# Designing a nanobody against a bacterial DUF4325 domain-containing protein

Target sequence: MGQKTISIFDVVGGKAAVSTEDGERLFETISAFLEKDFDVVLDFANIETLITTFLNAAIGQLYSKYDSPFLRKHLRVRGLQPEDRDRMIKTIERAKEYFKDKENTEKDIREAFDDE

Starting nanobody, numbered sequentially along the chain: QVQLQESGGGLVMTGGSLRLSCAVSGRILSDMSIAWFRQAPGKEREFVSGMDWDTGSTYSADSVKDRFTISRDKTKNTVYLQMNSLKPEDTAVYYCAAFLFGDVGDLPREEYYLYWGQGTQVTVSS

The two are predicted to dock like this:
């Protein structure tokens, strides 16, 4: 429907996207817009330091709430420096495996105990 | 890492055909969209044709949709651009590019592309 652009620089208050706290704040902002039926553009312009800790909290965590097809359709990313692009892809890859694997484990445990 | 390598450019006569290839490396290919852009000397880079790797859904610019066909070979991790009925105005450097998030409606949006190839020259002579 509509589209919202989130400046990562504005969310973290500077050039460094490095803390779990800032990552959680971005996660909440993204989630709020997605729940209101907005597409979300993540603009990494002016970010000089981007580390896995931040990305896991902000982006990786989205895979606990939404499946991959939904996020592919409703997220957009721009402004990543070349060295950060692989870091983003690895974060997404790991999150998809972690939450898919966690779901299967929980299902297996539930099935094992249902005949009690 | 994701890397894109174009090949297949060259000199061709008006009315001729040429097939460009874009070899893609990387583990997350199934989640990507891949497209061709082109840039003639002194002009802005423009979208030509693109596709969602997994579903095979495609979208082409109106100026080429009747002459150019995008396709892929999943076993070779390669995207192709078949260019038929070539005209002098098709002369340009052709770039392969890829993005992770978005759908076929975003294929023309250059700002969403994370990876770009080096480009391959196509020259169409009279």
């Amino acid at each position: 429907m509509g589209q919202k652009t989130i400046s990562i620089f504005d969310v973290v208050g500077g050039k460094a996207a490095v803390s779990t706290e800032d990552g959680e704040r971005l996660f909440e902002t993204i989630s709020a817009f997605l729940e209101k039926d907005f597409d979300v553009v993540l603009d990494f312009a002016n970010i000089e330091t981007l580390i896995t800790t931040f990305l896991n909290a902000a982006i990786g965590q989205l895979y606990s709430k939404y499946d991959s097809p939904f996020l592919r359709k409703h997220l957009r990313v721009r402004g990543l420096q070349p060295e950060d692009r692989d870091r983003m892809i690895k974060t997404i890859e790991r999150a998809k495996e972690y939450f898919k694997d966690k779901e299967n484990t929980e299902k297996d445990i539930r099935e094992a105990f249902d005949d009690e | 890492q994701v890397q894109l390598q174009e090949s297949g450019g060259g000199l061709v006569m008006t009315g001729g055909s040429l097939r460009l290839s874009c070899a893609v490396s990387g583990r997350i290919l199934s989640d990507m969209s891949i497209a061709w852009f082109r840039q003639a000397p002194g002009k802005e880079r423009e979208f030509v044709s693109g596709m969602d790797w997994d579903t095979g859904s495609t979208y082409s610019a109106d100026s080429v949709k009747d002459r150019f066909t995008i396709s892929r070979d999943k076993t070779k991790n390669t995207v192709y651009l078949q260019m038929n009925s070539l005209k002098p105005e098709d002369t340009a450097v052709y770039y392969c590019a890829a993005f992770l998030f978005g759908d076929v409606g975003d294929l023309p949006r250059e700002e969403y592309y994370l990876y770009w190839g080096q480009g391959t020259q196509v020259t169409v002579s009279s």

All structures and binding effects described here are computed predictions, not measurements.

## Round 1: D52R

The binder's D52, in CDR2, forms a salt bridge with target R72. What happens if its charge is reversed?

Computed binding drops sharply, and no reliable pose emerges. This particular design apparently cannot accommodate a repulsion in place of that attraction.

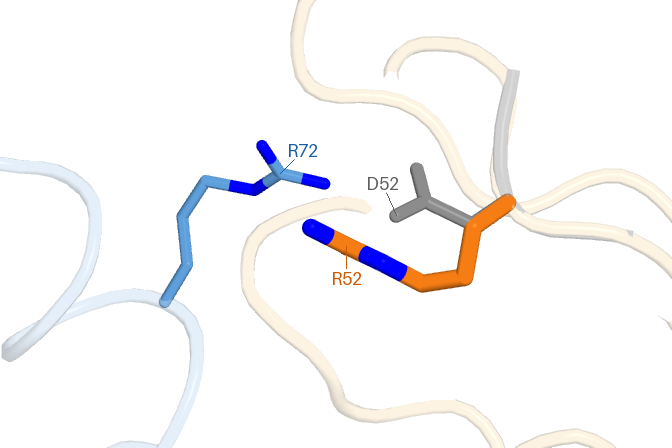
D52R overlaid on the earlier pose near target R72, with the old side chain gray, the new one orange and target residues blue. Dashes in these pictures mark polar contacts in a single prediction; the text counts only contacts that most of the models share.

## Round 2: Y112N

Y112, in the binder's CDR3, rests against target R76. How does asparagine compare?

It is predicted to bind far worse, with no dependable pose. A small amide probably cannot replace an aromatic ring's broad contact with arginine.

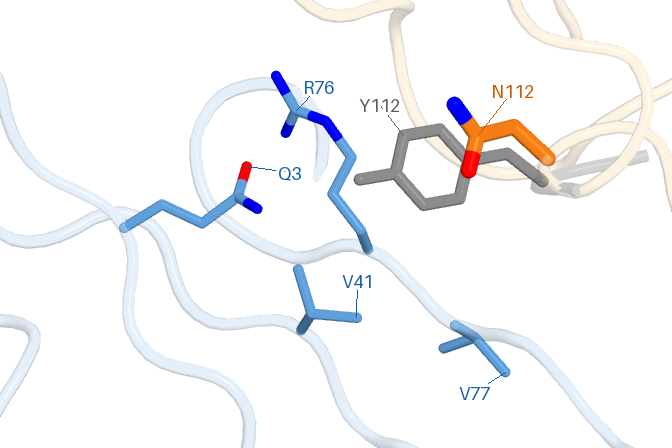
Y112N overlaid on the earlier pose, with target Q3, V41, R76 and V77.

## Round 3: I28V

In CDR1, the binder's I28 packs against target I89. What does trimming it to valine do?

Computed binding goes down. Valine only grazes target E93, and the lost hydrophobic contact may contribute.

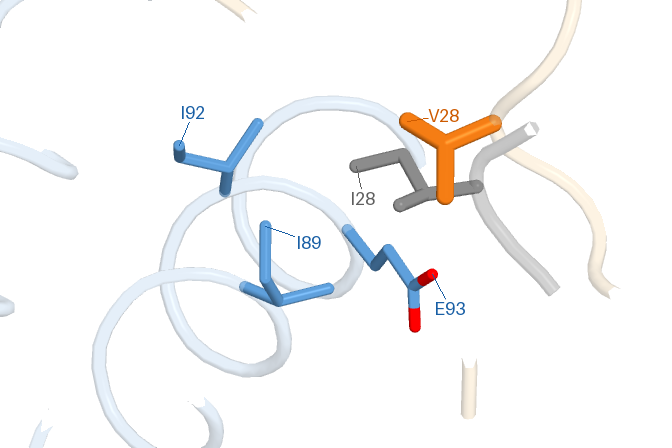
I28V with target I89, I92 and E93.

## Round 4: Y112F

The binder's Y112 lies against target R76. What follows from removing its hydroxyl?

The edit is predicted to be neutral and is not kept. Phenylalanine packs against target V41, R76 and R78, suggesting that the ring is what counts.

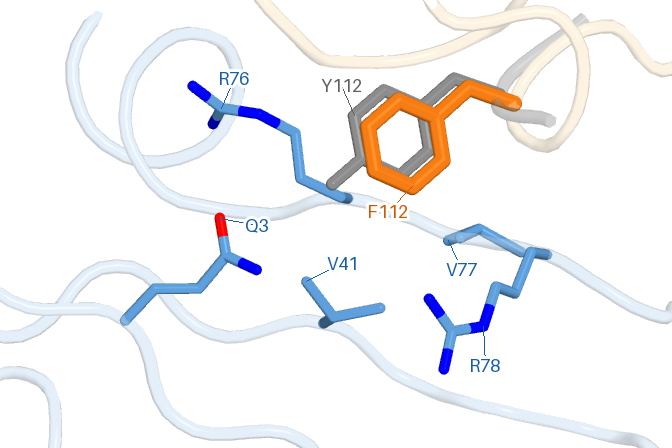
Y112F with target Q3, V41, R76, V77 and R78.

## Round 5: D31L

The binder's D31, in CDR1, forms a salt bridge with target K96, touches target R72 and hydrogen-bonds to it through the backbone. How does leucine fare?

The prediction is strongly deleterious, and the pose becomes uncertain. Leucine cannot pair with lysine's charge, a likely cause.

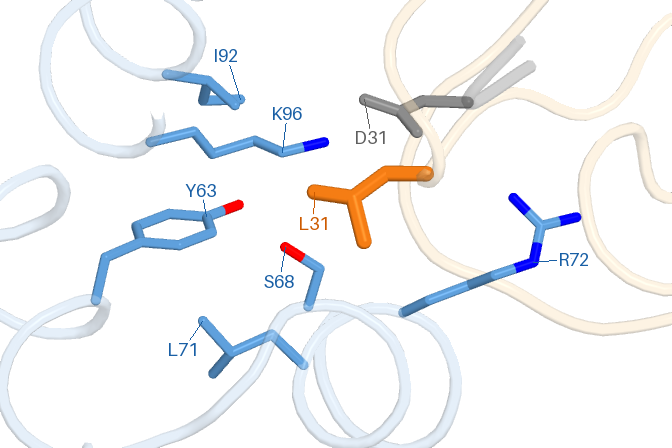
D31L with target Y63, S68, L71, R72, I92 and K96.

## Round 6: I28Y

What if the binder's I28, which contacts target I89, grows into tyrosine?

Computed binding holds level, and the lead stays. Tyrosine merely brushes target E93, and binder Y115 loses its hydrogen bond to target D86. Valine also gave up I89, so contacts do not explain their different outcomes.

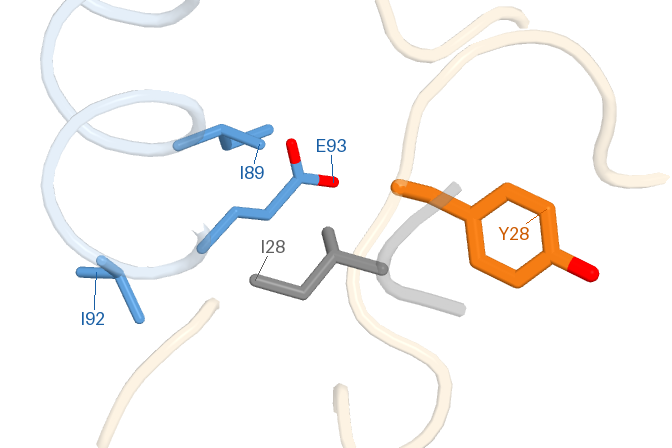
I28Y with target I89, I92 and E93.

## Round 7: D103S

D103, in the binder's CDR3, only skims target R76. What does serine change?

The predicted effect is neutral, so the edit is dropped. Serine lightly touches target R72 and R76, while at target E93, binder I28 gains a backbone hydrogen bond and binder R27 loses packing. This aspartate seems dispensable.

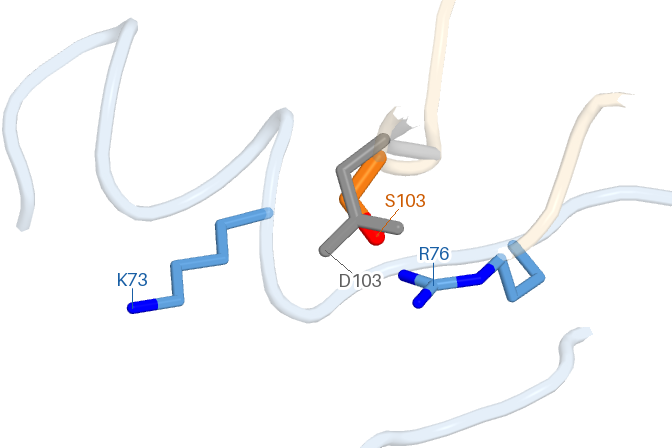
D103S with target K73 and R76.

## Round 8: D31S

The binder's D31 engages target R72 and K96. How does a small, polar serine do there?

Computed binding falls steeply, leaving no trustworthy pose. Together with the leucine result, this suggests the position needs negative charge, not just polarity.

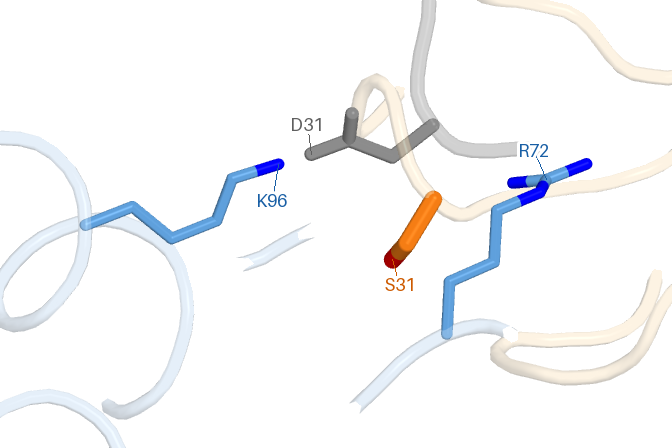
D31S with target R72 and K96.

## Round 9: G102E

The binder's G102, in CDR3, hydrogen-bonds backbone to backbone with target R72. What does glutamate do here?

The variant is predicted to bind much worse and has no convincing pose. Despite nearby positive charges, such a close backbone approach probably leaves little room for a side chain.

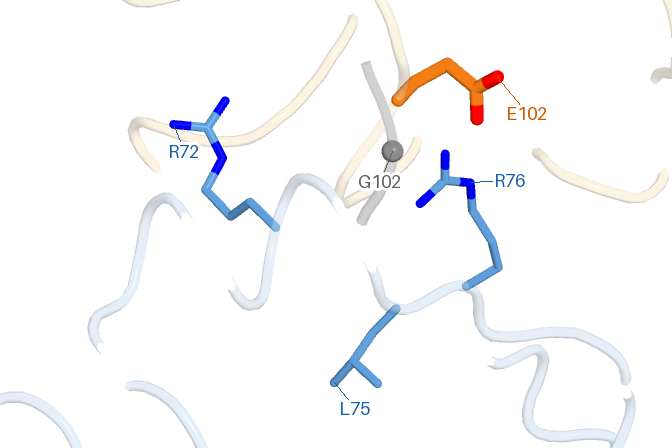
G102E overlaid on the earlier pose, with target R72, L75 and R76.

## Round 10: M32F

In CDR1, the binder's M32 makes glancing contact with target R72 and I89. How does phenylalanine compare?

Computed binding goes up, making this the current lead. F32 packs against I89 and hydrogen-bonds to R72 through its backbone. Binder G102 adds backbone pairing with target L75, though binder F101 leaves target L71. The rigid ring plausibly fills the space beside I89 better.

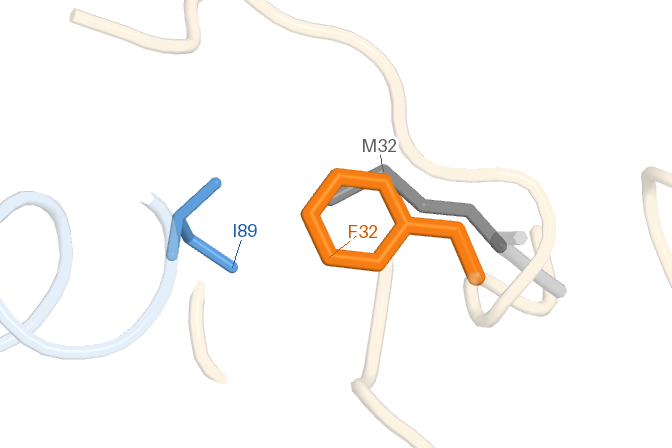
M32F with target I89.

## Round 11: D52R

With F32 in place, the binder's D52 still forms a salt bridge with target R72. What does arginine do now?

This time the edit is predicted to be beneficial, and it joins the lead. R52 packs against R72 despite their like charges. Binder D54 gains packing and a salt bridge with R72, and binder F101 a backbone hydrogen bond, which may outweigh the repulsion. Only M32F separates this from round 1, so the effect depends on context.

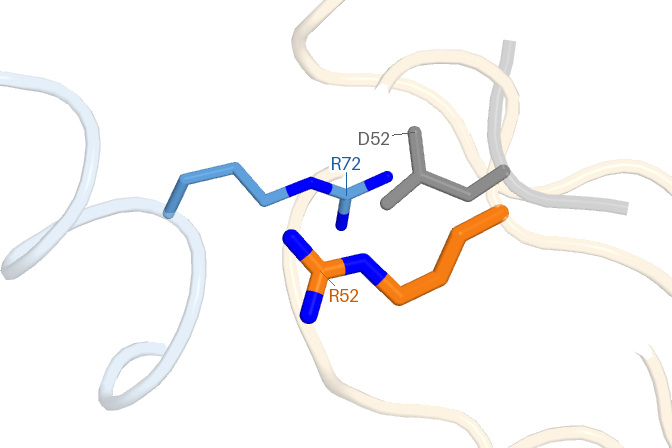
D52R with target R72.

## Round 12: Y112D

In the current lead, Y112 packs against target V41, R76 and R78. What happens with aspartate?

The variant is predicted to bind worse. D112 forms a salt bridge with R78, and binder D31 gains one with target R72, but binder F32, S33 and F101 lose hydrogen bonds to R72. Charge pairing apparently cannot replace the ring's packing.

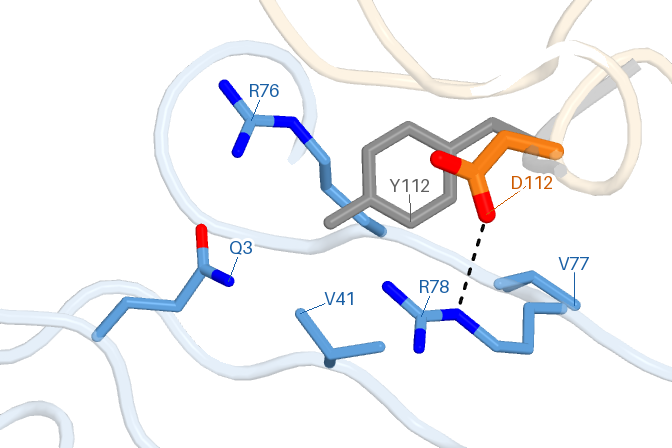
Y112D with target Q3, V41, R76, V77 and R78.

## Round 13: V104L

The binder's V104, in CDR3, has no lasting target contact. What does leucine change?

Computed binding is essentially unchanged, and the lead stands. Leucine also stays clear of the target. Binder I28 loses its packing, perhaps offset by binder L29 reaching target I89 and by new hydrogen bonds from binder Q1 and D31.

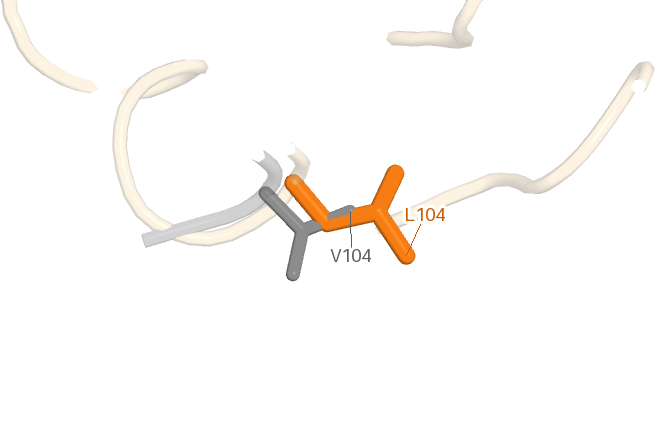
V104L, with no target residue near enough to draw.

## Round 14: S33R

In CDR1, the binder's S33 hydrogen-bonds to target R72. How does arginine fare?

The edit is predicted to be deleterious. The binder adopts a different pose, in which R33 makes no consistent contact. A long, positive side chain may fit poorly beside R72 and binder R52.

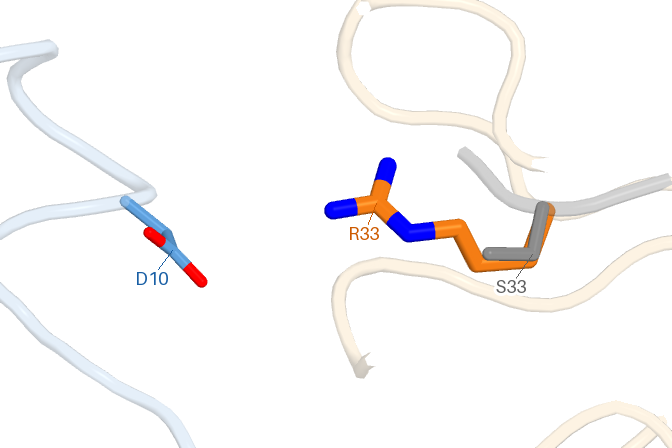
S33R near target D10, with the old binder overlaid on the new pose.

## Round 15: F99L

F99, in the binder's CDR3, makes no stable target contact. What follows from swapping it for leucine?

Computed binding rises, and the edit is carried forward. L99 also stays off the target, but binder Y115 regains its hydrogen bond to target D86. The effect is presumably indirect, perhaps through loop shape.

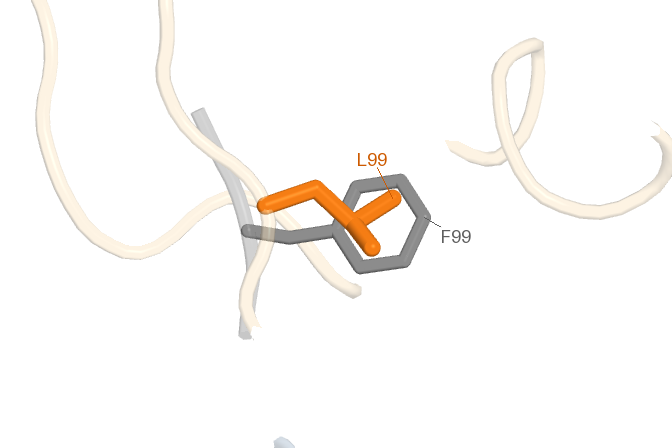
F99L, with no target residue within drawing range.

## Round 16: L114N

The binder's L114, in CDR3, packs against target R85 and hydrogen-bonds to it through the backbone. How does asparagine compare?

Computed binding goes down sharply. N114 keeps those contacts and hydrogen-bonds to the backbone of target V77. At target R72, binder D31 gains packing and binder R52 loses it, while binder Y115 loses its bond to target D86. Leucine's nonpolar surface may matter, but contacts do not fully explain so large a drop.

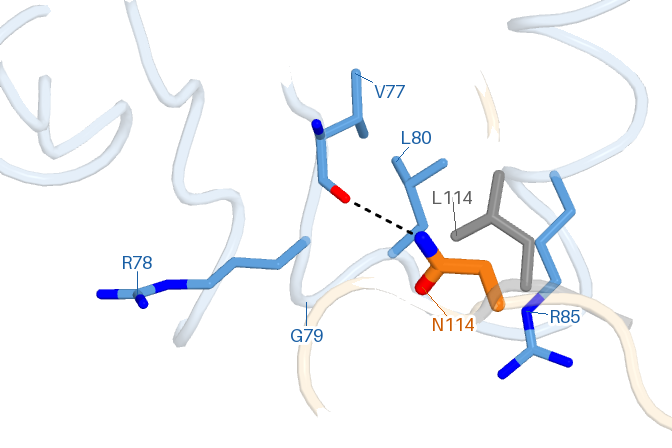
L114N with target V77, R78, G79, L80 and R85.

## Round 17: F32L

The binder's F32 sits against target I89. What happens with leucine?

Predicted binding is far worse. L32 has no persistent target contact. Like the original methionine, it seems unable to fill the space the ring occupies.

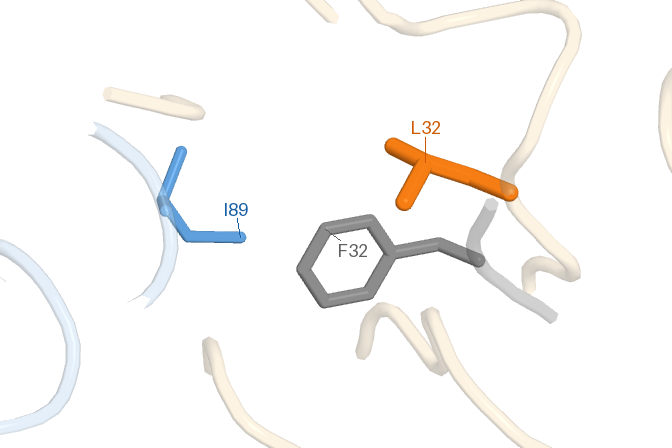
F32L with target I89.

## Round 18: G102F

The binder's G102 pairs with the backbone of target R72 and L75. What does phenylalanine do here?

It is predicted to be strongly deleterious, with no credible pose. As with glutamate, the side chain probably obstructs the backbone pairing.

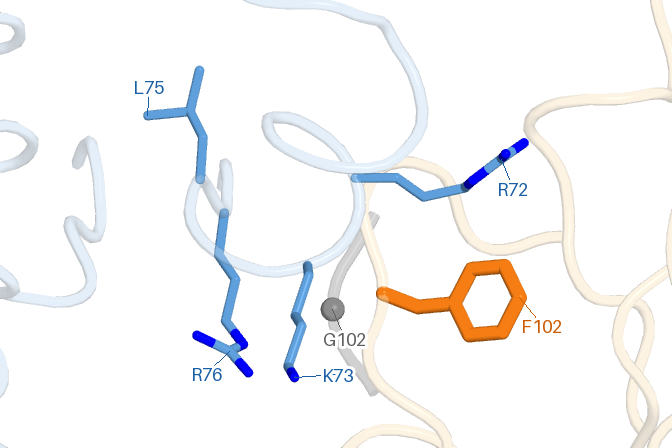
G102F with target R72, K73, L75 and R76.

## The overall best design

M32F + D52R + F99L has a confidently modelled interface and is predicted to bind far better than the start.

Its sequence: QVQLQESGGGLVMTGGSLRLSCAVSGRILSDFSIAWFRQAPGKEREFVSGMRWDTGSTYSADSVKDRFTISRDKTKNTVYLQMNSLKPEDTAVYYCAALLFGDVGDLPREEYYLYWGQGTQVTVSS

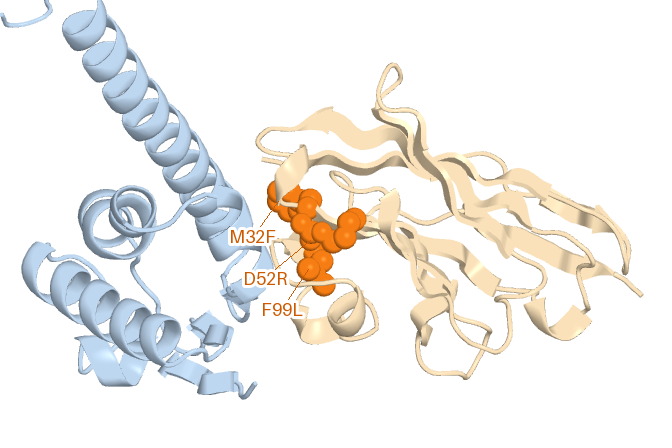
The final complex, with the target pale blue, the binder pale orange and the changed side chains as orange spheres.

## What this target wants

The predictions favor hydrophobic cover for target L75, V77, I89 and I92, supplied by binder I28, F32, L100 and F101. They also favor aromatic rings at binder 32 and at 112, where tyrosine or phenylalanine lies against target V41, R76 and R78.

Charge pairs surround this patch in the model: binder D31 with target R72 and K96, binder D54 with target R72, binder D106 with target R76, and binder R27 with target E93. Of these binder residues, only D31 was varied, and it appears to need its charge. Binder G102 seems to need glycine for backbone pairing, while binder L114 and Y115 hold the edge at target R85 and D86.

On the binder, the predictions favor leucine at 99, and arginine at 52 only alongside F32. They argue against uncharged residues at 31, bulk at 102, small polar residues at 112 or 114, valine at 28, leucine at 32 and arginine at 33.